How can a small helical protein cover a greasy surface that is ringed with negative charge? This site on troponin C, isoform 3, poses that problem: leucines, methionines and aromatic rings lie among aspartates and glutamates, which are costly to remove from water. All structures and binding effects described here, however plausible, are computed rather than measured.

The target sequence is: MSSVDEDLTPEQIAVLQKAFNSFDHQKTGSIPTEMVADILRLMGQPFDKKILEELIEEVDEDKSGRLEFGEFVQLAAKFIVEEDAEAMQKELREAFRLYDKQGNGFIPTTCLKEILKELDDQLTEQELDIMIEEIDSDGSGTVDFDEFMEMMTGE

The starting binder, with three helices, is: SPESIRSVMRVIEKLLEIFERGDEVTRRMARTYRRRYERIIEDEGDEEELLELLLELLVYYRYIQ

Folding the sequences together gives this model.
Amino acid sequence: MSSVDEDLTPEQIAVLQKAFNSFDHQKTGSIPTEMVADILRLMGQPFDKKILEELIEEVDEDKSGRLEFGEFVQLAAKFIVEEDAEAMQKELREAFRLYDKQGNGFIPTTCLKEILKELDDQLTEQELDIMIEEIDSDGSGTVDFDEFMEMMTGE
Amino acid sequence: SPESIRSVMRVIEKLLEIFERGDEVTRRMARTYRRRYERIIEDEGDEEELLELLLELLVYYRYIQ
């Protein structure tokens, strides 16, 4: 139970529980694996069908053709977390545009330094310079945000 | 450097606390960022991982001002 909650909120778990229960008509505690796609569609959760089929094969090692709630949550969480990450990436790209009014795809390090000073007045100028130098490893005076975002998504 | 890592961690924690007191969207992002931060710390992740996290937090901080 606790490991399943690490990736999802209690509200998301409750929604998943209600959806699972509505398809577990006989209250056996499990659902047929072929119903997972229908549940995700009912919830309005986007998913790639091929990826879902691969994940189902991975989780259903016994090839029982059925999933318990914990296994269902693990499968659903992968798609929910992926959609949340895409939403975060979109929010970060919008925020980045405030720094990069010319649309060049990078952030001046002077802007970052001023924010750091605002957040923590205990930072010395030497500490600030070291932090900026480490962020701006090529010394260009800018940070390429798109490259950071692509690296963070694993693409 | 070890002192740089401590300063980075201090700023990250301040940003996470700010985000955790924000609106619903910001709090949801904060949960994801805090999980990432805790994984980096538990796995003894390197300074580069912390700097990448810090950069994302700084970009978003400006947005929610």

Each variant is compared with the parent, the best design so far. Replacements are always in the 65-residue binder, so any higher residue number belongs to the target.

If leucine 58 to phenylalanine and glutamine 65 to glutamate were introduced, binding would probably be severely compromised. Leu58, in helix 3, rests against target Ile115 and Leu116, whereas Gln65 has no stable partner. The variant cannot be placed reliably, so crowding by the larger ring is only an inference.

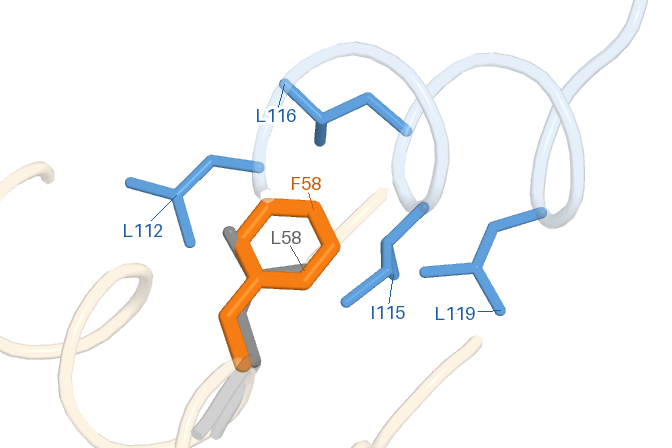
Leucine 58 (gray) to phenylalanine (orange), laid onto the parent's pose, with target Leu112, Ile115, Leu116 and Leu119 in blue. Throughout, dashed lines are the polar contacts of just the one model drawn; some don't hold up in repeat predictions, and the text doesn't count them.

The variant with serine 7 to leucine and threonine 32 to tyrosine is predicted to bind better. In helix 1, position 7 trades a hydrogen bond to target Glu127 for packing against Glu127, Ile130 and Met131. In helix 2, Tyr32 reaches beyond Met88 to Asp84 and Ala85. Both plausibly bury more surface, and both are carried forward.

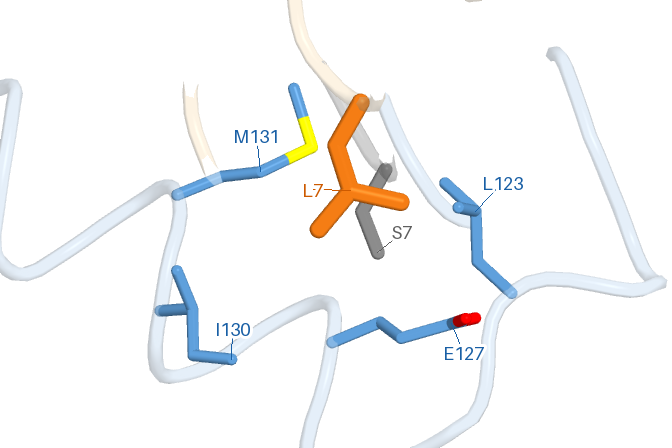
Serine 7 to leucine, with target Glu127, Ile130 and Met131.

Against the parent, leucine 54 to histidine with valine 59 to isoleucine lowers predicted affinity. Leu54 grazes target Met131 and Ile135, while Val59 meets Leu92, Ala95 and Phe145. A polar histidine may suit these nonpolar surroundings poorly, but no dependable structure shows which replacement is responsible.

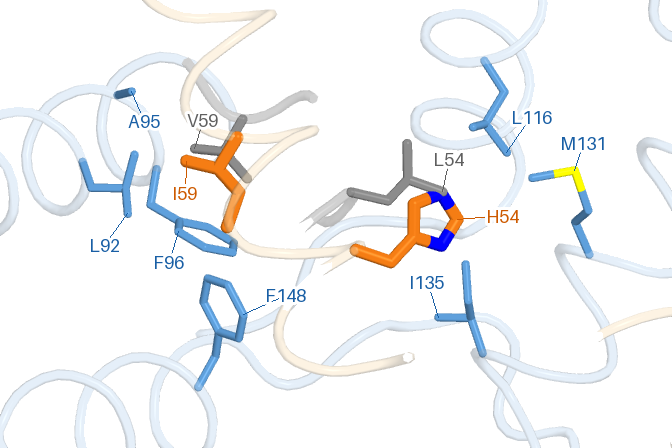
Leucine 54 to histidine and valine 59 to isoleucine, with target Leu92, Phe96, Met131 and Ile135.

Changing leucine 15 to alanine and glutamate 38 to arginine would probably improve binding. The smaller Ala15 still touches target Leu119. Position 38, previously unengaged, now forms a salt bridge with target Asp7, suggesting a benefit from complementary charge. This variant becomes the parent.

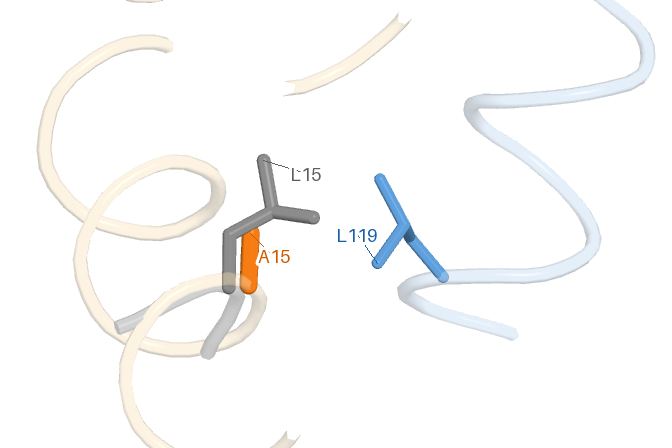
Leucine 15 to alanine, with target Leu119.

The variant with glutamate 52 to methionine and arginine 62 to alanine is expected to bind about as well. Met52 adds target Met151 to the existing Phe148 contact, and Ala62 meets Tyr99 and Ile115 as arginine does. The added packing brings no evident net gain, and the parent stands.

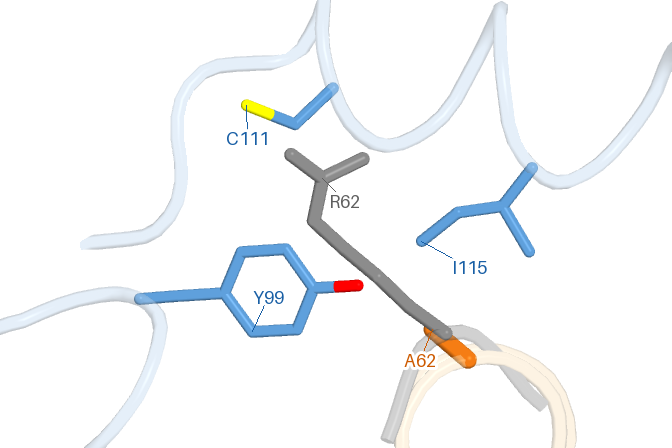
Arginine 62 to alanine, with target Tyr99 and Ile115.

Relative to the parent, lysine 14 to arginine, arginine 28 to methionine and valine 59 to phenylalanine together lower computed affinity. Arg14 gains a salt bridge to target Asp120, but Met28 loses a light contact with Asp84 and Met88, and Phe59 keeps Phe96 while giving up Leu92. The ring may fit poorly, or the lost charge may matter.

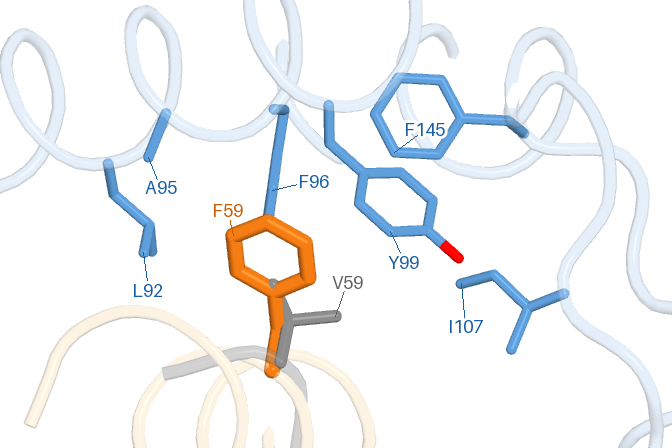
Valine 59 to phenylalanine, with target Leu92, Phe96 and Tyr99.

With leucine 7 to isoleucine, lysine 14 to asparagine and glutamate 47 to aspartate, binding would probably suffer. Ile7 loses target Ile130, and the shorter Asn14 only brushes Asp120. Asp47 withdraws from the like-charged target Glu134, but any relief is apparently outweighed.

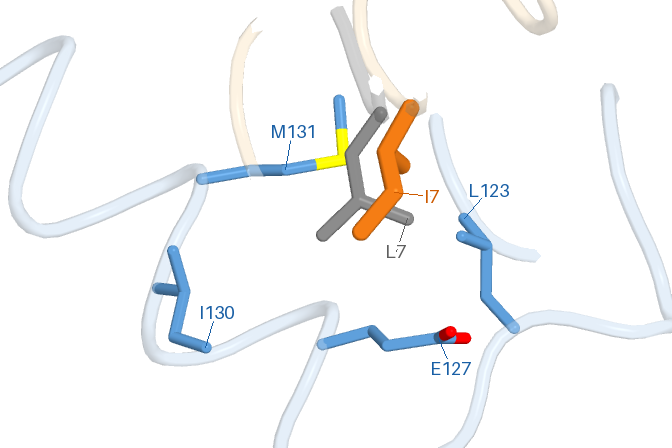
Leucine 7 to isoleucine, with target Glu127, Ile130 and Met131.

The variant with arginine 10 to tyrosine and lysine 14 to tyrosine is predicted to bind far worse. In the parent, both helix 1 residues meet target Asp120, Arg10 through a salt bridge. Removing two positive charges beside a carboxylate is a likely cause, although the variant yields no trustworthy arrangement to inspect.

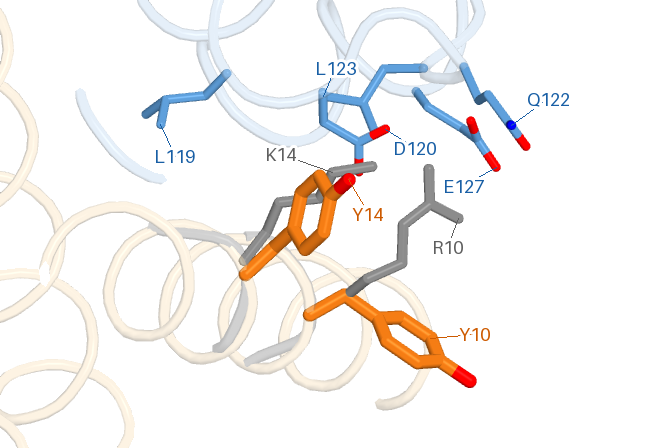
Arginine 10 and lysine 14 to tyrosine, laid onto the parent's pose, with target Asp120, Leu123 and Glu127.

Combining valine 59 to isoleucine, tyrosine 61 to phenylalanine and arginine 62 to alanine keeps modelled affinity at the parent's level. Ile59 exchanges target Phe96 for Ile107 and Phe145, Phe61 loses Ile115, and Ala62 retains its neighbours. Gains and losses along helix 3 may cancel, and the parent is kept.

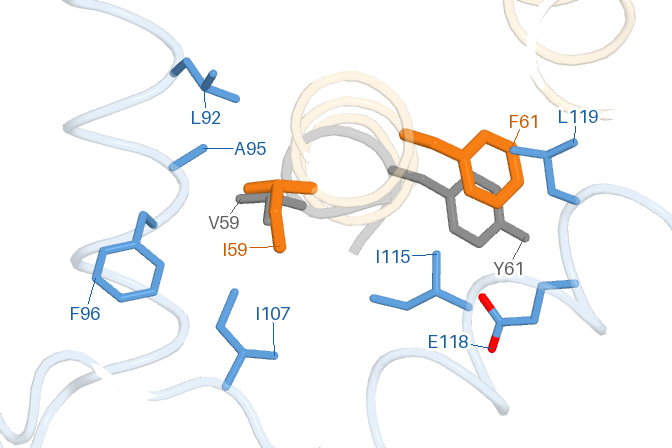
Valine 59 to isoleucine and tyrosine 61 to phenylalanine, with target Leu92, Ile107, Ile115 and Leu119.

If arginine 28 to tyrosine and leucine 51 to lysine were introduced, binding would probably weaken. Tyr28 hydrogen-bonds to target Asp84, but Lys51 lies against Glu134 without forming a salt bridge. Meanwhile Val59 loses Leu92 and Phe96, so a new polar contact may come at the expense of nonpolar packing.

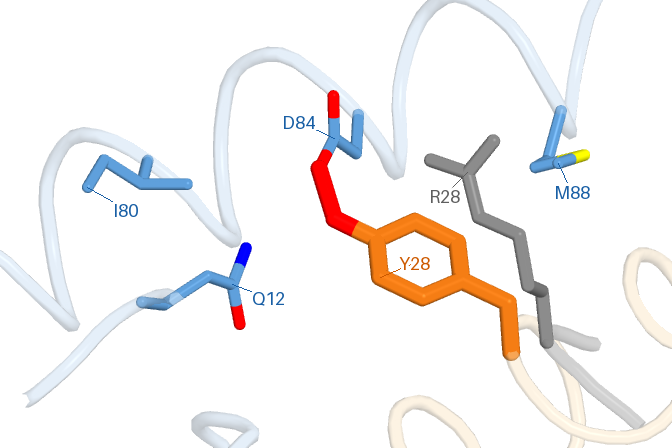
Arginine 28 to tyrosine, with target Asp84 and Met88.

The variant with tyrosine 32 to glutamate and glutamate 56 to glutamine is predicted to bind about as well as the parent, which stays. Glu32 still covers target Ala85 and Met88, while Gln56 gives up Met152 and hydrogen-bonds to the backbone of Phe148. Val59 again loses Leu92 and Phe96, so that loss alone cannot explain the preceding result.

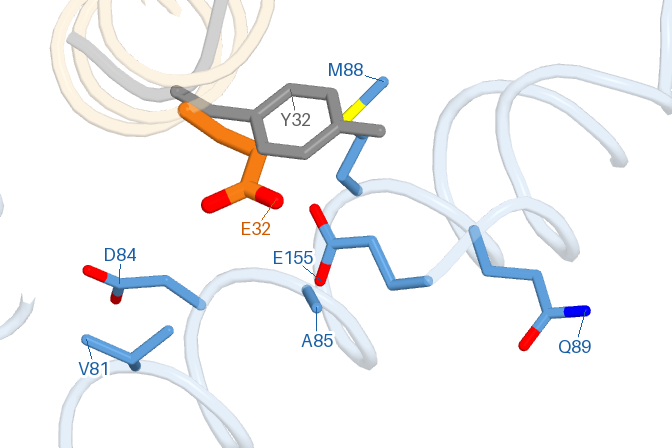
Tyrosine 32 to glutamate, with target Asp84, Ala85 and Met88.

Together, glutamate 3 to arginine, serine 4 to proline, valine 8 to phenylalanine and glutamate 52 to methionine leave predicted affinity at baseline. Arg3 finds no lasting partner, while Pro4 and Met52 preserve contacts with target Glu134 and Phe148, respectively. Phe8 adds packing against Met131 and Glu134, but without net benefit the set is dropped.

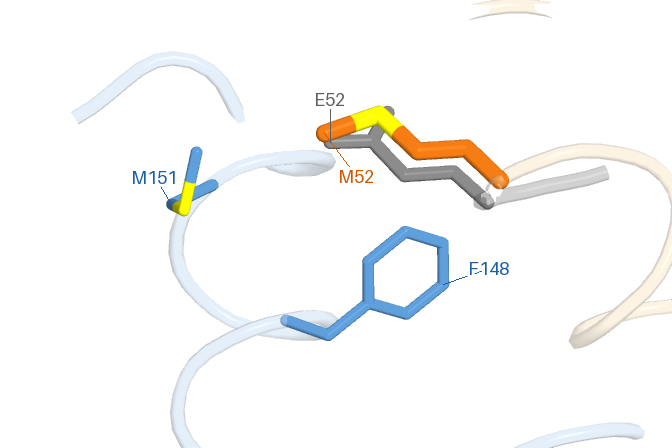
Glutamate 52 to methionine, with target Phe148 and Met151.

Changing valine 8 to phenylalanine, tyrosine 33 to phenylalanine and valine 59 to isoleucine would probably strengthen binding. Phe8 again covers target Met131 and Glu134, Phe33 settles against Leu92, which tyrosine only skims, and Ile59 reaches Phe96, Tyr99, Ile107 and Phe148. Shedding the hydroxyl may let helix 2 sit closer, though no replacement is tested alone. All three enter the parent.

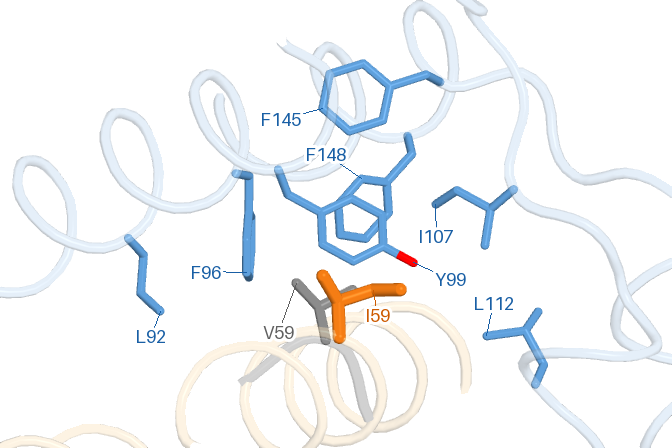
Valine 59 to isoleucine, with target Phe96, Tyr99, Ile107 and Phe148.

The variant with leucine 7 to phenylalanine, arginine 38 to lysine and arginine 62 to lysine is expected to bind worse. Phe7 loses target Ile130, Lys38 pairs with target Glu6 instead of Asp7, and Lys62 lacks the parent's salt bridge to Glu118. Conserving charge or hydrophobicity does not guarantee the same partners.

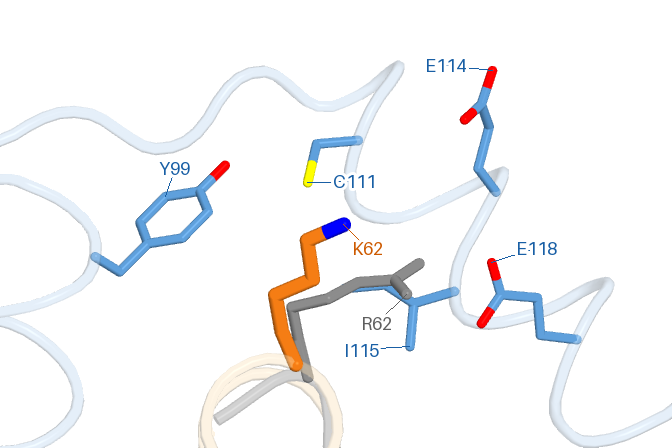
Arginine 62 to lysine, with target Tyr99, Ile115 and Glu118.

Against the parent, phenylalanine 8 to glycine with leucine 51 to asparagine leaves computed affinity about level. Gly8 scarcely reaches target Met131, and Asn51 gives up Ile135. The contacts do not explain why so much lost packing is tolerated. Neither replacement is kept.

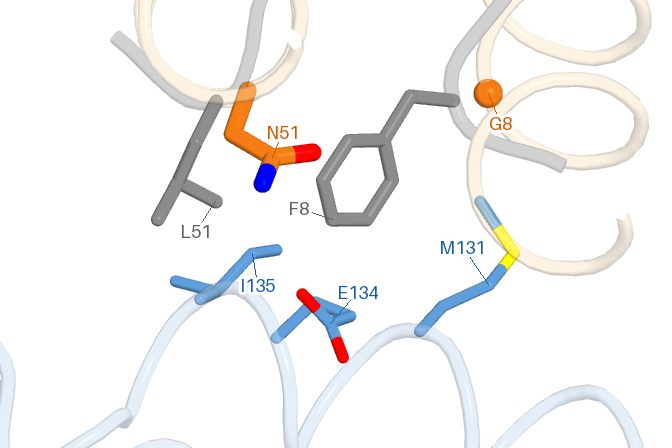
Phenylalanine 8 to glycine and leucine 51 to asparagine, with target Met131, Glu134 and Ile135.

With leucine 7 to isoleucine, arginine 28 to lysine, arginine 38 to glutamate and glutamate 47 to glycine, binding would probably be compromised. Ile7 keeps leucine's partners this time, but positions 28 and 38 lose their salt bridges to target Asp84 and Asp7, a plausible cause. Gly47 removes a repulsion with Glu134, although glycine can also destabilize a helix.

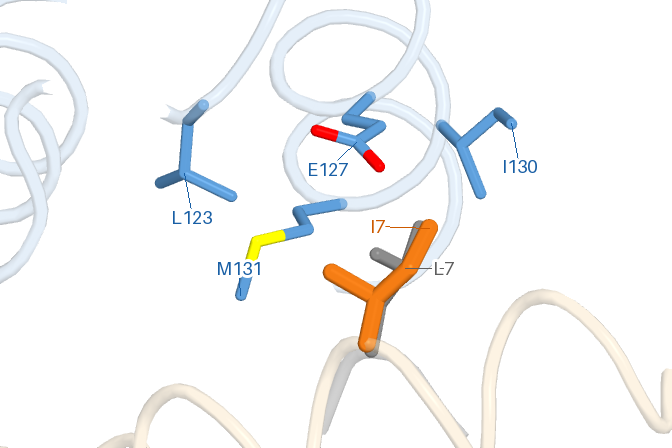
Leucine 7 to isoleucine, with target Leu123, Glu127, Ile130 and Met131.

The variant with valine 25 to arginine, glutamate 52 to methionine, leucine 57 to valine and arginine 62 to alanine is predicted to bind better. Arg25 gives an idle helix 2 position a salt bridge to target Glu91. Met52 spans Phe148 and Met151, position 57 remains outside the interface, and Ala62 forfeits the bridge to Glu118. Because the replacements at 52 and 62 are neutral together in an earlier parent, Arg25 is a likely, though unproven, contributor. All four are kept.

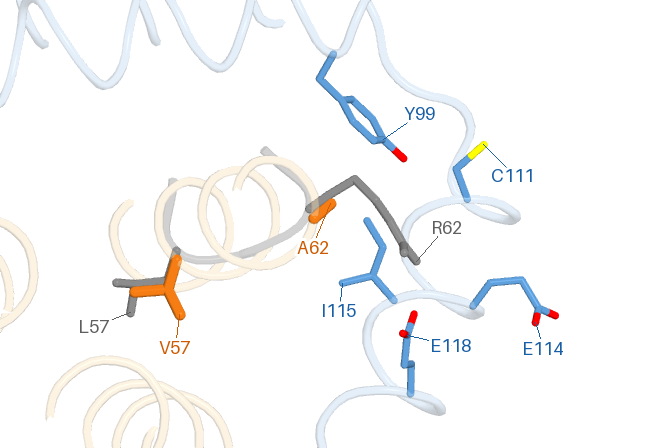
Arginine 62 to alanine and leucine 57 to valine, with target Tyr99, Ile115 and Glu118.

This last variant is the best overall, with a confidently modelled interface and far better predicted binding than the start. Its sequence is: SPESIRLFMRVIEKALEIFERGDERTRRMARYFRRRYRRIIEDEGDEEELLMLLLEVLIYYAYIQ

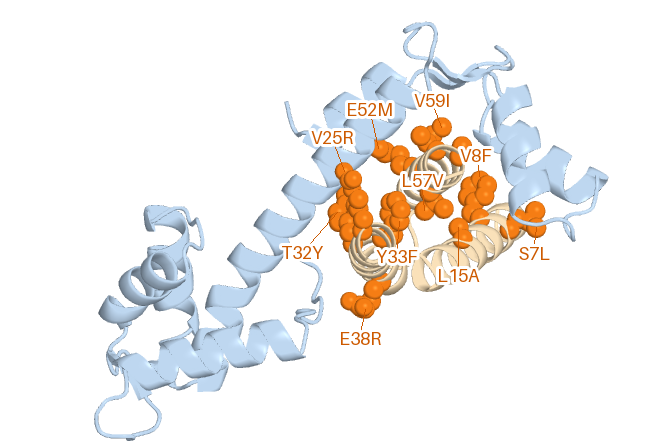
The final complex, with the target pale blue, the binder pale orange and side chains that differ from the start as orange spheres.

For this target, the predictions favor a nonpolar centre bordered by positive charge. On the binder, medium-sized aliphatic side chains suit position 7 against target Ile130 and Met131, position 58 against Ile115 and Leu116, and position 59 against Phe96, Tyr99 and Ile107. Binder Met29, Tyr32 and Phe33 cover the patch around target Met88 and Leu92. At the border, arginines at 10, 25, 28 and 38 pair with target Asp120, Glu91, Asp84 and Asp7, respectively, while binder positions 8 and 62 appear to tolerate small residues.

The predictions disfavor variants that put phenylalanine at binder position 7, 58 or 59, place histidine at 54, or strip positive charge from 10, 14, 28 or 38. Since these replacements always come in groups, the overall pattern is better supported than the verdict on any one position.